# Editing an antibody Fv against a DUF3969 family protein

The site on this DUF3969 family protein from Bacilli posed a mixed chemical problem: its largely helical surface placed leucine and isoleucine side chains among many carboxylates. A binder had to cover the nonpolar groups while leaving the charged ones solvated or paired.

Target sequence: MNNKQSLEKIILIKILGIVNALEENLITIEEAEKILFSPYTIELLKTKKVSNEVLDILILGTELEDVLSLIPDKLNDSLSEIKQLSFQLLKQKNKYEIDDKVLR

Starting antibody Fv: VH: EVKLQESGPSLVKPSQTLSLTCSVTGDFIYYGVRSWIRQFPGNRLEYMGFVFYSMGNDYNPSLKSRISITRDTSKNQYYLDLNSVTTEDTAVYYCANVKSEYWGQGTTVTVSS VL: DIELTQSPATLSVTPGNSVSISCRASQSLIDDDGENELFWYQQKSHESPRLLIKYASTLESGIPSRFSGSGSGTDFTLSINSVETEDLAVYFCQQQYQANMTFGGGTKLEIK

Structure prediction before any mutation:
Amino acid sequence: MNNKQSLEKIILIKILGIVNALEENLITIEEAEKILFSPYTIELLKTKKVSNEVLDILILGTELEDVLSLIPDKLNDSLSEIKQLSFQLLKQKNKYEIDDKVLR
Amino acid sequence: EVKLQESGPSLVKPSQTLSLTCSVTGDFIYYGVRSWIRQFPGNRLEYMGFVFYSMGNDYNPSLKSRISITRDTSKNQYYLDLNSVTTEDTAVYYCANVKSEYWGQGTTVTVSS
Amino acid sequence: DIELTQSPATLSVTPGNSVSISCRASQSLIDDDGENELFWYQQKSHESPRLLIKYASTLESGIPSRFSGSGSGTDFTLSINSVETEDLAVYFCQQQYQANMTFGGGTKLEIK
Repeated sequence: MNNKQSLEKIILIKILGIVNALEENLITIEEAEKILFSPYTIELLKTKKVSNEVLDILILGTELEDVLSLIPDKLNDSLSEIKQLSFQLLKQKNKYEIDDKVLR
Repeated sequence: EVKLQESGPSLVKPSQTLSLTCSVTGDFIYYGVRSWIRQFPGNRLEYMGFVFYSMGNDYNPSLKSRISITRDTSKNQYYLDLNSVTTEDTAVYYCANVKSEYWGQGTTVTVSS
Repeated sequence: DIELTQSPATLSVTPGNSVSISCRASQSLIDDDGENELFWYQQKSHESPRLLIKYASTLESGIPSRFSGSGSGTDFTLSINSVETEDLAVYFCQQQYQANMTFGGGTKLEIK
């Protein structure tokens, strides 16, 4: 059973949802940190053996507040990078089933 | 905890390029938004610039023509290159996260003939 | 560039007394969220700087409560209540209001 691959697929879908909401100004970076882009999430997913490629995208997410505060003209580039990397990885996972017990 | 360690030469000749490496280890590598800070004789601190994991960067205007900060994510390292050094570049060089919460131990670089 | 002026440059104190160190910015450090982007560091001999105070007044975890920060806008103060011999160090303020971050010139605290 590919539980790691299914977990990574769910995480990538959540990343894309958060990035879209950030781009539309529907949530704040602080809210995105509470949902997914936090040190706590990265450490938790390391214990679940999530791949370095997915963890790297979360690291990009944790930088967003610093990008906004220090080099705000680069914020959209950062969001676009997160989105494109997530697309790349998600395309590689289209055959894996999702088991999201949080909603069930 | 994050651990930052600087390495590189302690003596560089004028007109050469100073190249330093920062090695990053620890549980919270996401704090590794990467910067360099130097401290001159007499204690004055100068923030040199940073690079984000996302490749965004900003450099101190006084160094902008001479400085490059880069990273290698496969090695958990980031680098300082400072071109065309003079004796005025003699300092202790620290790597740190962008907001200066975690500092390496520093490495002393002397620029001398 | 935002210039930070620290005073005094050197301060001598007997243990148990209290001290204050001033940092004055050439422009307001209050960001769009109302936060003061001013930070205080301690540097003991042969050590790297250590963060003491975030956002002008928030004590960093693990820092003794005898340290405190106050002020807003352009005028900031680091206070050490009941100075201890281990507080011998140079103290720096730093602004993070702009990406071109700058430090104050430092204040050397000497213990008698």

All structures and binding effects described here were computed, not measured. Numbering is sequential along each chain and follows no antibody scheme. Antibody residues are labelled heavy-chain or light-chain; unlabelled residues belong to the target.

## 1. Light-chain Q98K

Light-chain Gln98, in CDR-L3, had no steady target contact. Lysine was predicted to strengthen binding and entered the working design. It lay against Pro72, and the pose shifted, adding a hydrogen bond from heavy-chain Tyr30 to Lys46 while rearranging other heavy-chain contacts. The benefit may have come from either the local packing or the shift.

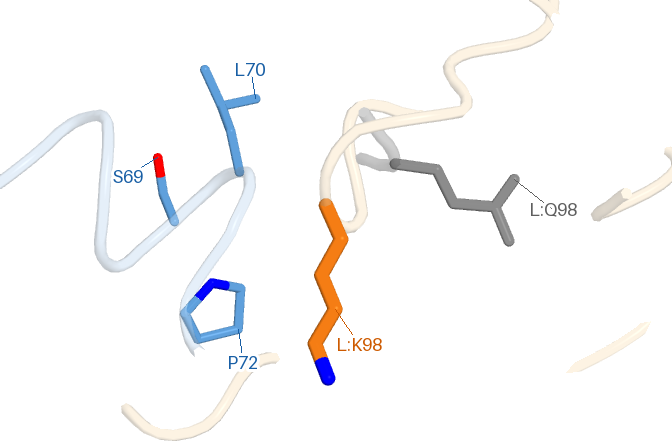
Light-chain Q98K is shown near Leu70 and Pro72, with the old side chain gray, the new one orange and target residues blue. Dashes in these pictures mark polar contacts in a single prediction; the description keeps to bonds found in a majority of the models.

## 2. Heavy-chain M55G

Heavy-chain Met55, in CDR-H2, rested against Lys74 and Ser78. Removing its side chain was predicted to be harmless, but the edit was not kept. Glycine made no steady contact, which suggested that the methionine's packing contributed little.

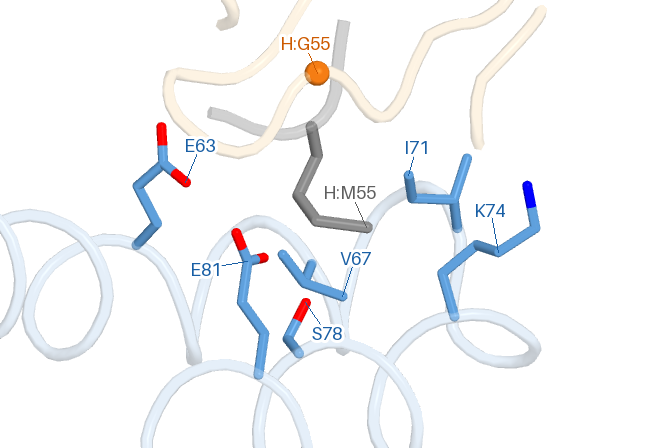
Heavy-chain M55G is shown near Lys74 and Ser78.

## 3. Heavy-chain F52N+S54E

In CDR-H2, heavy-chain Phe52 covered Glu63, Asp66, Val67 and Ile71, while heavy-chain Ser54 touched Leu60 and hydrogen-bonded to Glu63. The pair was computed to be strongly unfavorable and was discarded. No reliable pose emerged. Lost aromatic packing and a new carboxylate beside Glu63 were both plausible causes, but could not be separated.

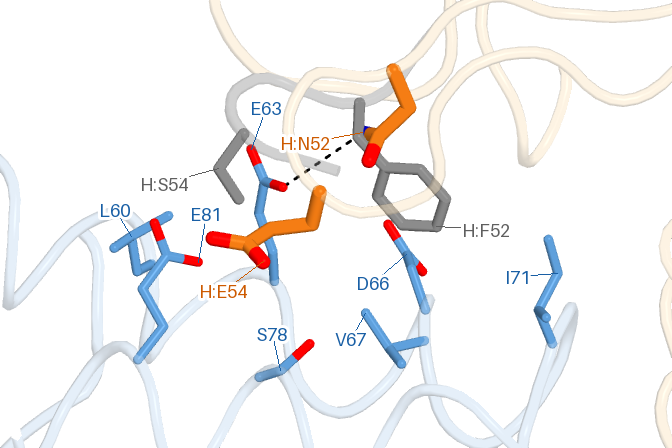
Heavy-chain F52N+S54E is shown with Leu60, Glu63, Asp66, Val67 and Ile71.

## 4. Heavy-chain V98S

Heavy-chain Val98, in CDR-H3, sat against Leu70. Serine was predicted to weaken binding, so valine stayed. The hydroxyl hydrogen-bonded to Asp66, but this probably did not repay the cost of desolvating polar groups and giving up the valine's nonpolar contact.

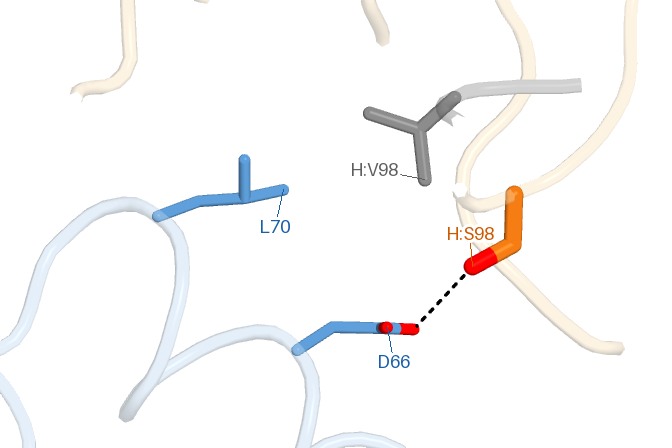
Heavy-chain V98S is shown with Asp66 and Leu70.

## 5. Heavy-chain G32S+V33L

In CDR-H1, heavy-chain Gly32 grazed Asp66 and heavy-chain Val33 packed against it. Enlarging both was computed to be unfavorable, and neither edit was kept. The serine still only brushed Asp66, while the leucine reached Leu70. The pose shifted and the loop lost packing against Pro39, Ile42 and Glu43, perhaps because the added bulk displaced it.

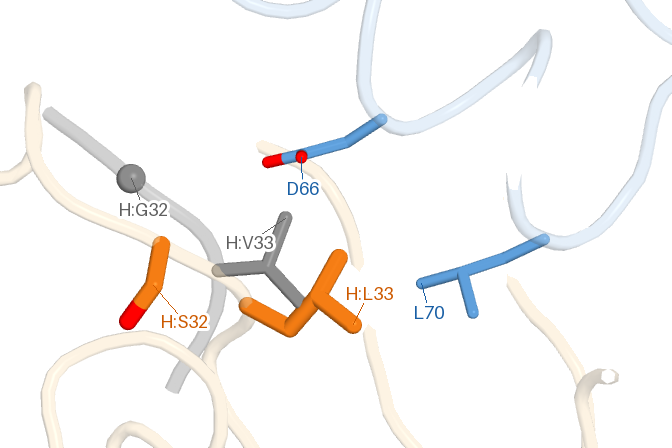
Heavy-chain G32S+V33L is shown with Asp66 and Leu70.

## 6. Heavy-chain K99T

In the working design, heavy-chain Lys99 of CDR-H3 made only glancing contact with Glu65, Asp66 and Ser69. Threonine was predicted to be harmful and was rejected. It had no steady contact. A positive charge near two carboxylates may have helped even without a persistent salt bridge.

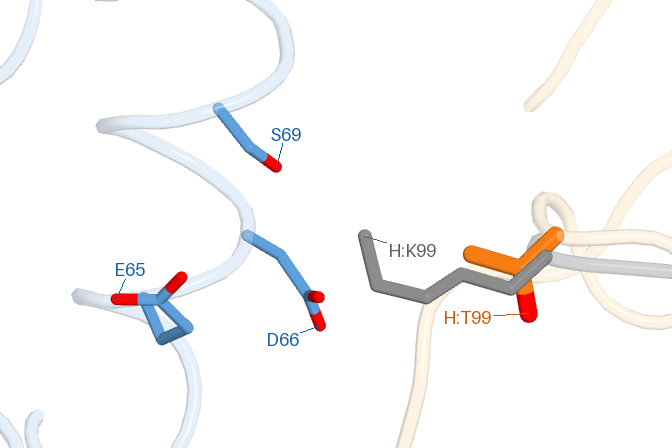
Heavy-chain K99T is shown with Glu65, Asp66 and Ser69.

## 7. Heavy-chain V33Y+Y53W

Heavy-chain Val33 touched Asp66; heavy-chain Tyr53 packed against Ile59 and formed a hydrogen bond to Asp56 and a backbone one to Glu63. These edits were predicted to weaken binding greatly and were dropped. The complex could not be modelled with confidence. Either larger ring might have crowded the interface, and tryptophan also lacked the tyrosine hydroxyl.

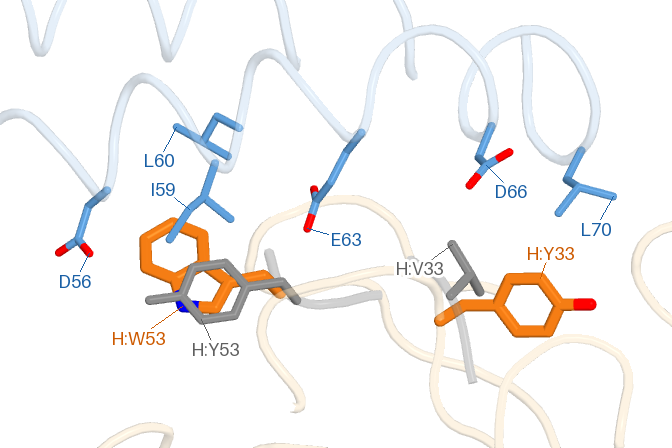
Heavy-chain V33Y+Y53W is shown with Asp56, Ile59, Glu63 and Asp66.

## 8. Light-chain K98M

Light-chain Lys98 lay against Pro72. Methionine, similarly long but uncharged, was computed to be unfavorable, and lysine remained. The new side chain found no steady partner, and the backbone hydrogen bond between light-chain Ala99 and Leu70 disappeared. The loop may have been seated less well.

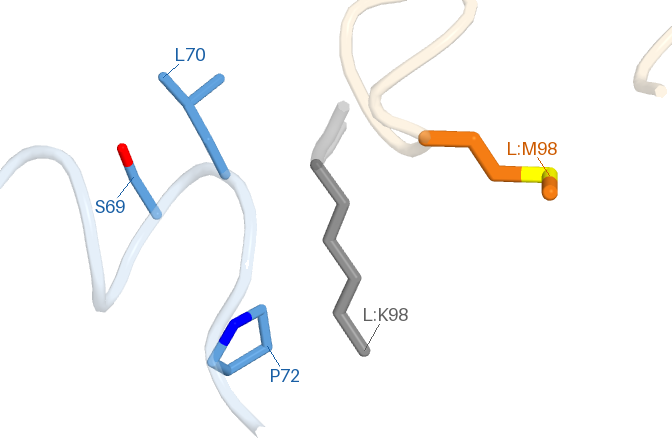
Light-chain K98M is shown with Ser69, Leu70 and Pro72.

## 9. Light-chain D31Y

Light-chain Asp31, in CDR-L1, made no lasting contact with the target. Tyrosine was predicted to be helpful and was carried forward. It packed against Ser69 and hydrogen-bonded to the Leu68 backbone. Either these contacts or the removal of negative charge near an acidic surface could have explained the gain.

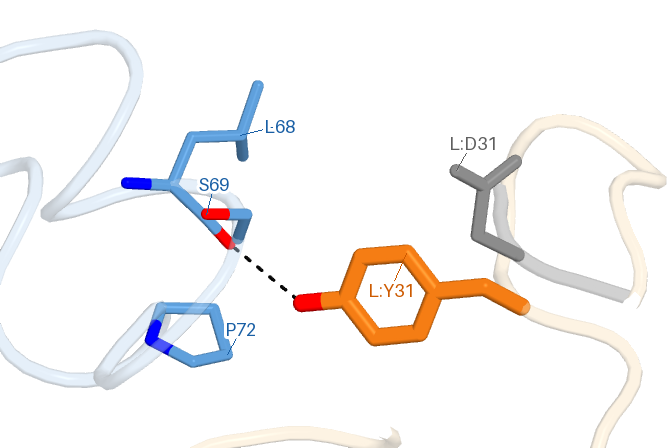
Light-chain D31Y is shown with Leu68, Ser69 and Pro72.

## 10. Heavy-chain V33P+G56K

Heavy-chain Val33 packed against Asp66, whereas heavy-chain Gly56, in CDR-H2, had no steady contact. Together the edits were predicted to strengthen binding greatly, and both joined the working design. Proline preserved the Asp66 contact. Lysine lay along Ile71, Lys74 and Ser78, hydrogen-bonded to Ser78 and formed a salt bridge with Glu81. Its long aliphatic stem and charged tip appeared to suit this mixed patch, although neither edit was tested alone.

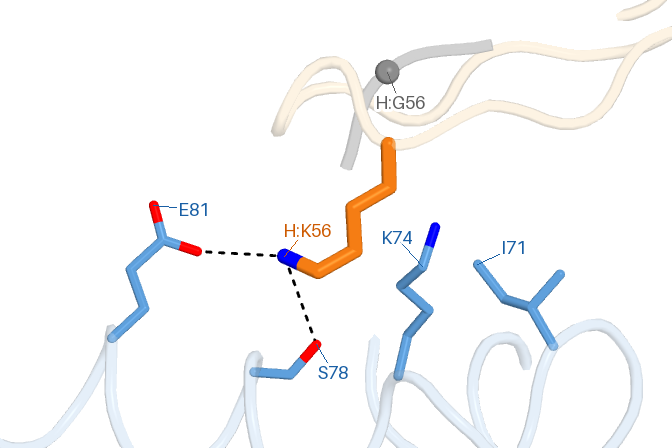
Heavy-chain G56K is shown with Ile71, Lys74, Ser78 and Glu81.

## 11. Heavy-chain Y30E+P33F

Heavy-chain Tyr30, in CDR-H1, hydrogen-bonded to Lys46 and touched Ile59; heavy-chain Pro33 rested on Asp66. This combination was computed to be highly unfavorable and was set aside. Glutamate kept the Ile59 contact and paired with Lys46, but came close to Glu43. Phenylalanine spread over Glu63, Asp66, Val67 and Leu70, while heavy-chain Phe50 and Phe52 lost contacts there. Charge repulsion, competition among the rings, or both may have been responsible.

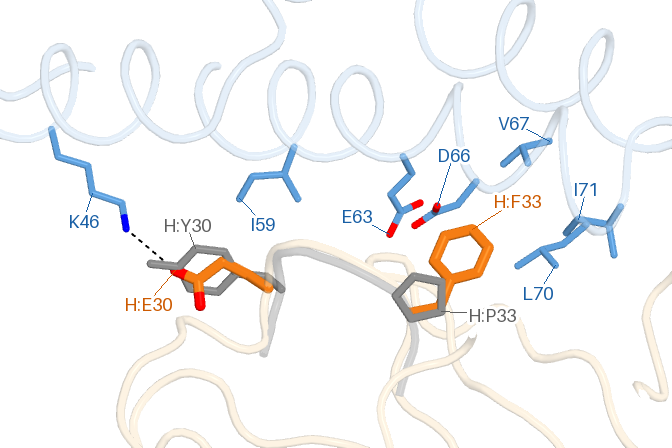
Heavy-chain Y30E+P33F is shown with Lys46, Ile59, Glu63, Asp66 and Leu70.

## 12. Heavy-chain Y30Q

This step changed only heavy-chain Tyr30, the partner of Lys46 and Ile59. Glutamine left predicted binding about the same and was not adopted. It touched Ile59 without bonding to Lys46, suggesting that both the ring and that hydrogen bond were dispensable.

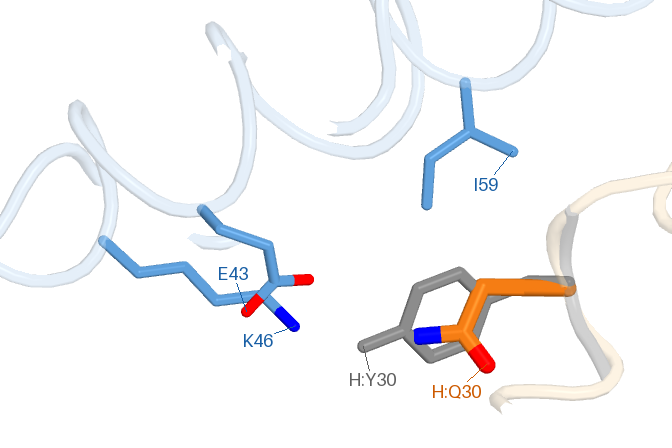
Heavy-chain Y30Q is shown with Glu43, Lys46 and Ile59.

## 13. Light-chain Y31S

Light-chain Tyr31 hydrogen-bonded to the Leu68 backbone. Serine was computed to be neutral, and tyrosine was retained. Since serine made no steady contact, the gain in step 9 probably owed more to removing aspartate than to adding tyrosine.

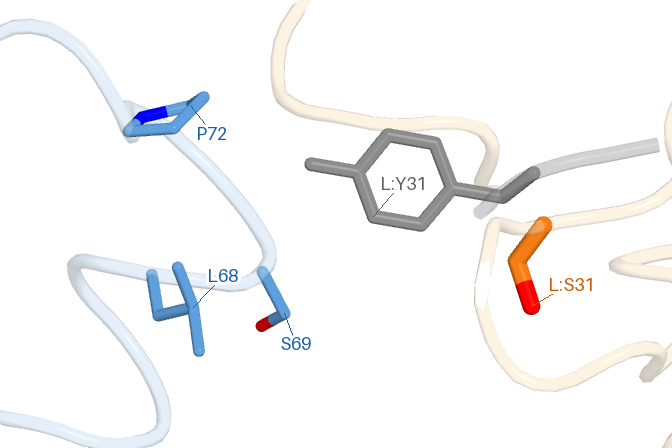
Light-chain Y31S is shown with Leu68, Ser69 and Pro72.

## 14. Heavy-chain S54W

Heavy-chain Ser54 held Glu63 through backbone and side-chain hydrogen bonds. Tryptophan was predicted to be very harmful and was rejected. It contacted Asp56, Leu60 and Leu85 but lost both bonds. The extra packing apparently could not compensate for depriving the carboxylate of these donors.

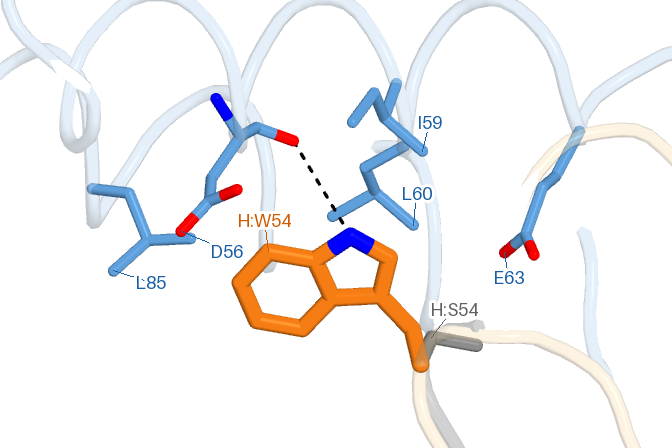
Heavy-chain S54W is shown with Asp56, Leu60, Glu63 and Leu85.

## 15. Heavy-chain Y30F+F52L

Heavy-chain Tyr30 contacted Lys46 and Ile59, and heavy-chain Phe52 spanned Glu63, Asp66, Val67 and Ile71. The pair was predicted to be harmless but was not carried forward. The new phenylalanine kept only Ile59, and the leucine only Glu63. Gains elsewhere, including a salt bridge from heavy-chain Lys99 to Asp66, may have offset the losses.

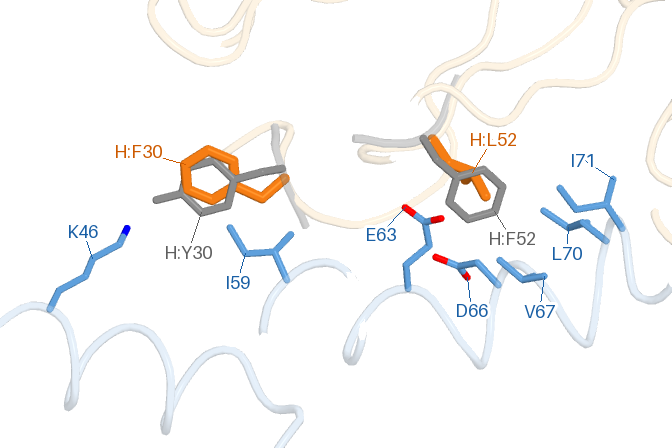
Heavy-chain Y30F+F52L is shown with Lys46, Ile59, Glu63, Asp66 and Ile71.

## 16. Light-chain K98T

By this step, light-chain Lys98 only skimmed Ser69, Leu70 and Pro72. Threonine was computed to make little difference, and lysine stayed. Threonine had no steady contact, so the lysine's earlier advantage seemed to depend on the surrounding design rather than on a fixed need for charge.

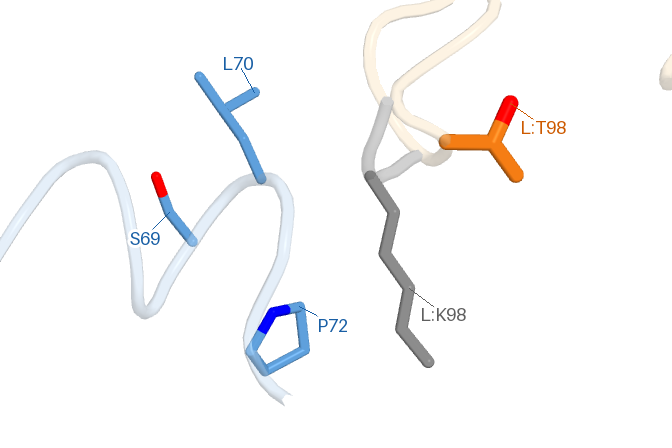
Light-chain K98T is shown with Ser69, Leu70 and Pro72.

## 17. Light-chain A99M

Light-chain Ala99, in CDR-L3, shared a backbone-to-backbone hydrogen bond with Leu70. Methionine was predicted to weaken binding and was not kept. It packed against Leu70 in place of that bond, possibly holding the backbones apart. The bond had also vanished without penalty in step 2, so its loss was an incomplete explanation.

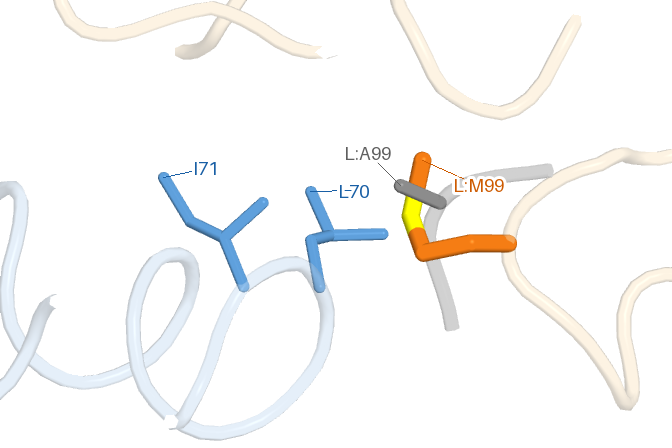
Light-chain A99M is shown with Leu70 and Ile71.

## Final design and interface preferences

The best design combined light-chain D31Y+Q98K with heavy-chain V33P+G56K. It was computed to be far more favorable than the start, with a confidently modelled interface.

Final sequence: VH: EVKLQESGPSLVKPSQTLSLTCSVTGDFIYYGPRSWIRQFPGNRLEYMGFVFYSMKNDYNPSLKSRISITRDTSKNQYYLDLNSVTTEDTAVYYCANVKSEYWGQGTTVTVSS VL: DIELTQSPATLSVTPGNSVSISCRASQSLIYDDGENELFWYQQKSHESPRLLIKYASTLESGIPSRFSGSGSGTDFTLSINSVETEDLAVYFCQQQYKANMTFGGGTKLEIK

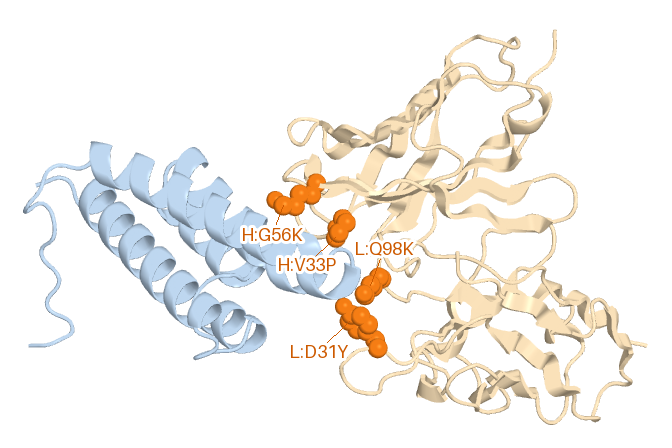
The final complex is shown with the target pale blue, the binder pale orange and side chains that differ from the start as orange spheres.

The predictions favored an interface centered on CDR-H2. A small hydrogen-bond donor, heavy-chain Ser54, met Glu63, flanked by heavy-chain Tyr53 at Asp56 and Ile59 and by nonpolar heavy-chain Phe52, where leucine was tolerated in one pair. Heavy-chain Phe50 and Val98 gave Leu70 nonpolar cover. Compact heavy-chain Pro33 and heavy-chain Lys56, which reached Glu81, were favored together. So were a cationic heavy-chain Lys99, an uncharged light-chain position 31 and a small light-chain Ala99. Heavy-chain position 30 accepted other neutral residues, while the value of light-chain Lys98 depended on context.

The predictions argued against bulk at heavy-chain position 54 or light-chain position 99, and against serine at heavy-chain position 98. On the weaker evidence of paired edits, they also disfavored large residues at heavy-chain position 33 and new carboxylates beside those of the target.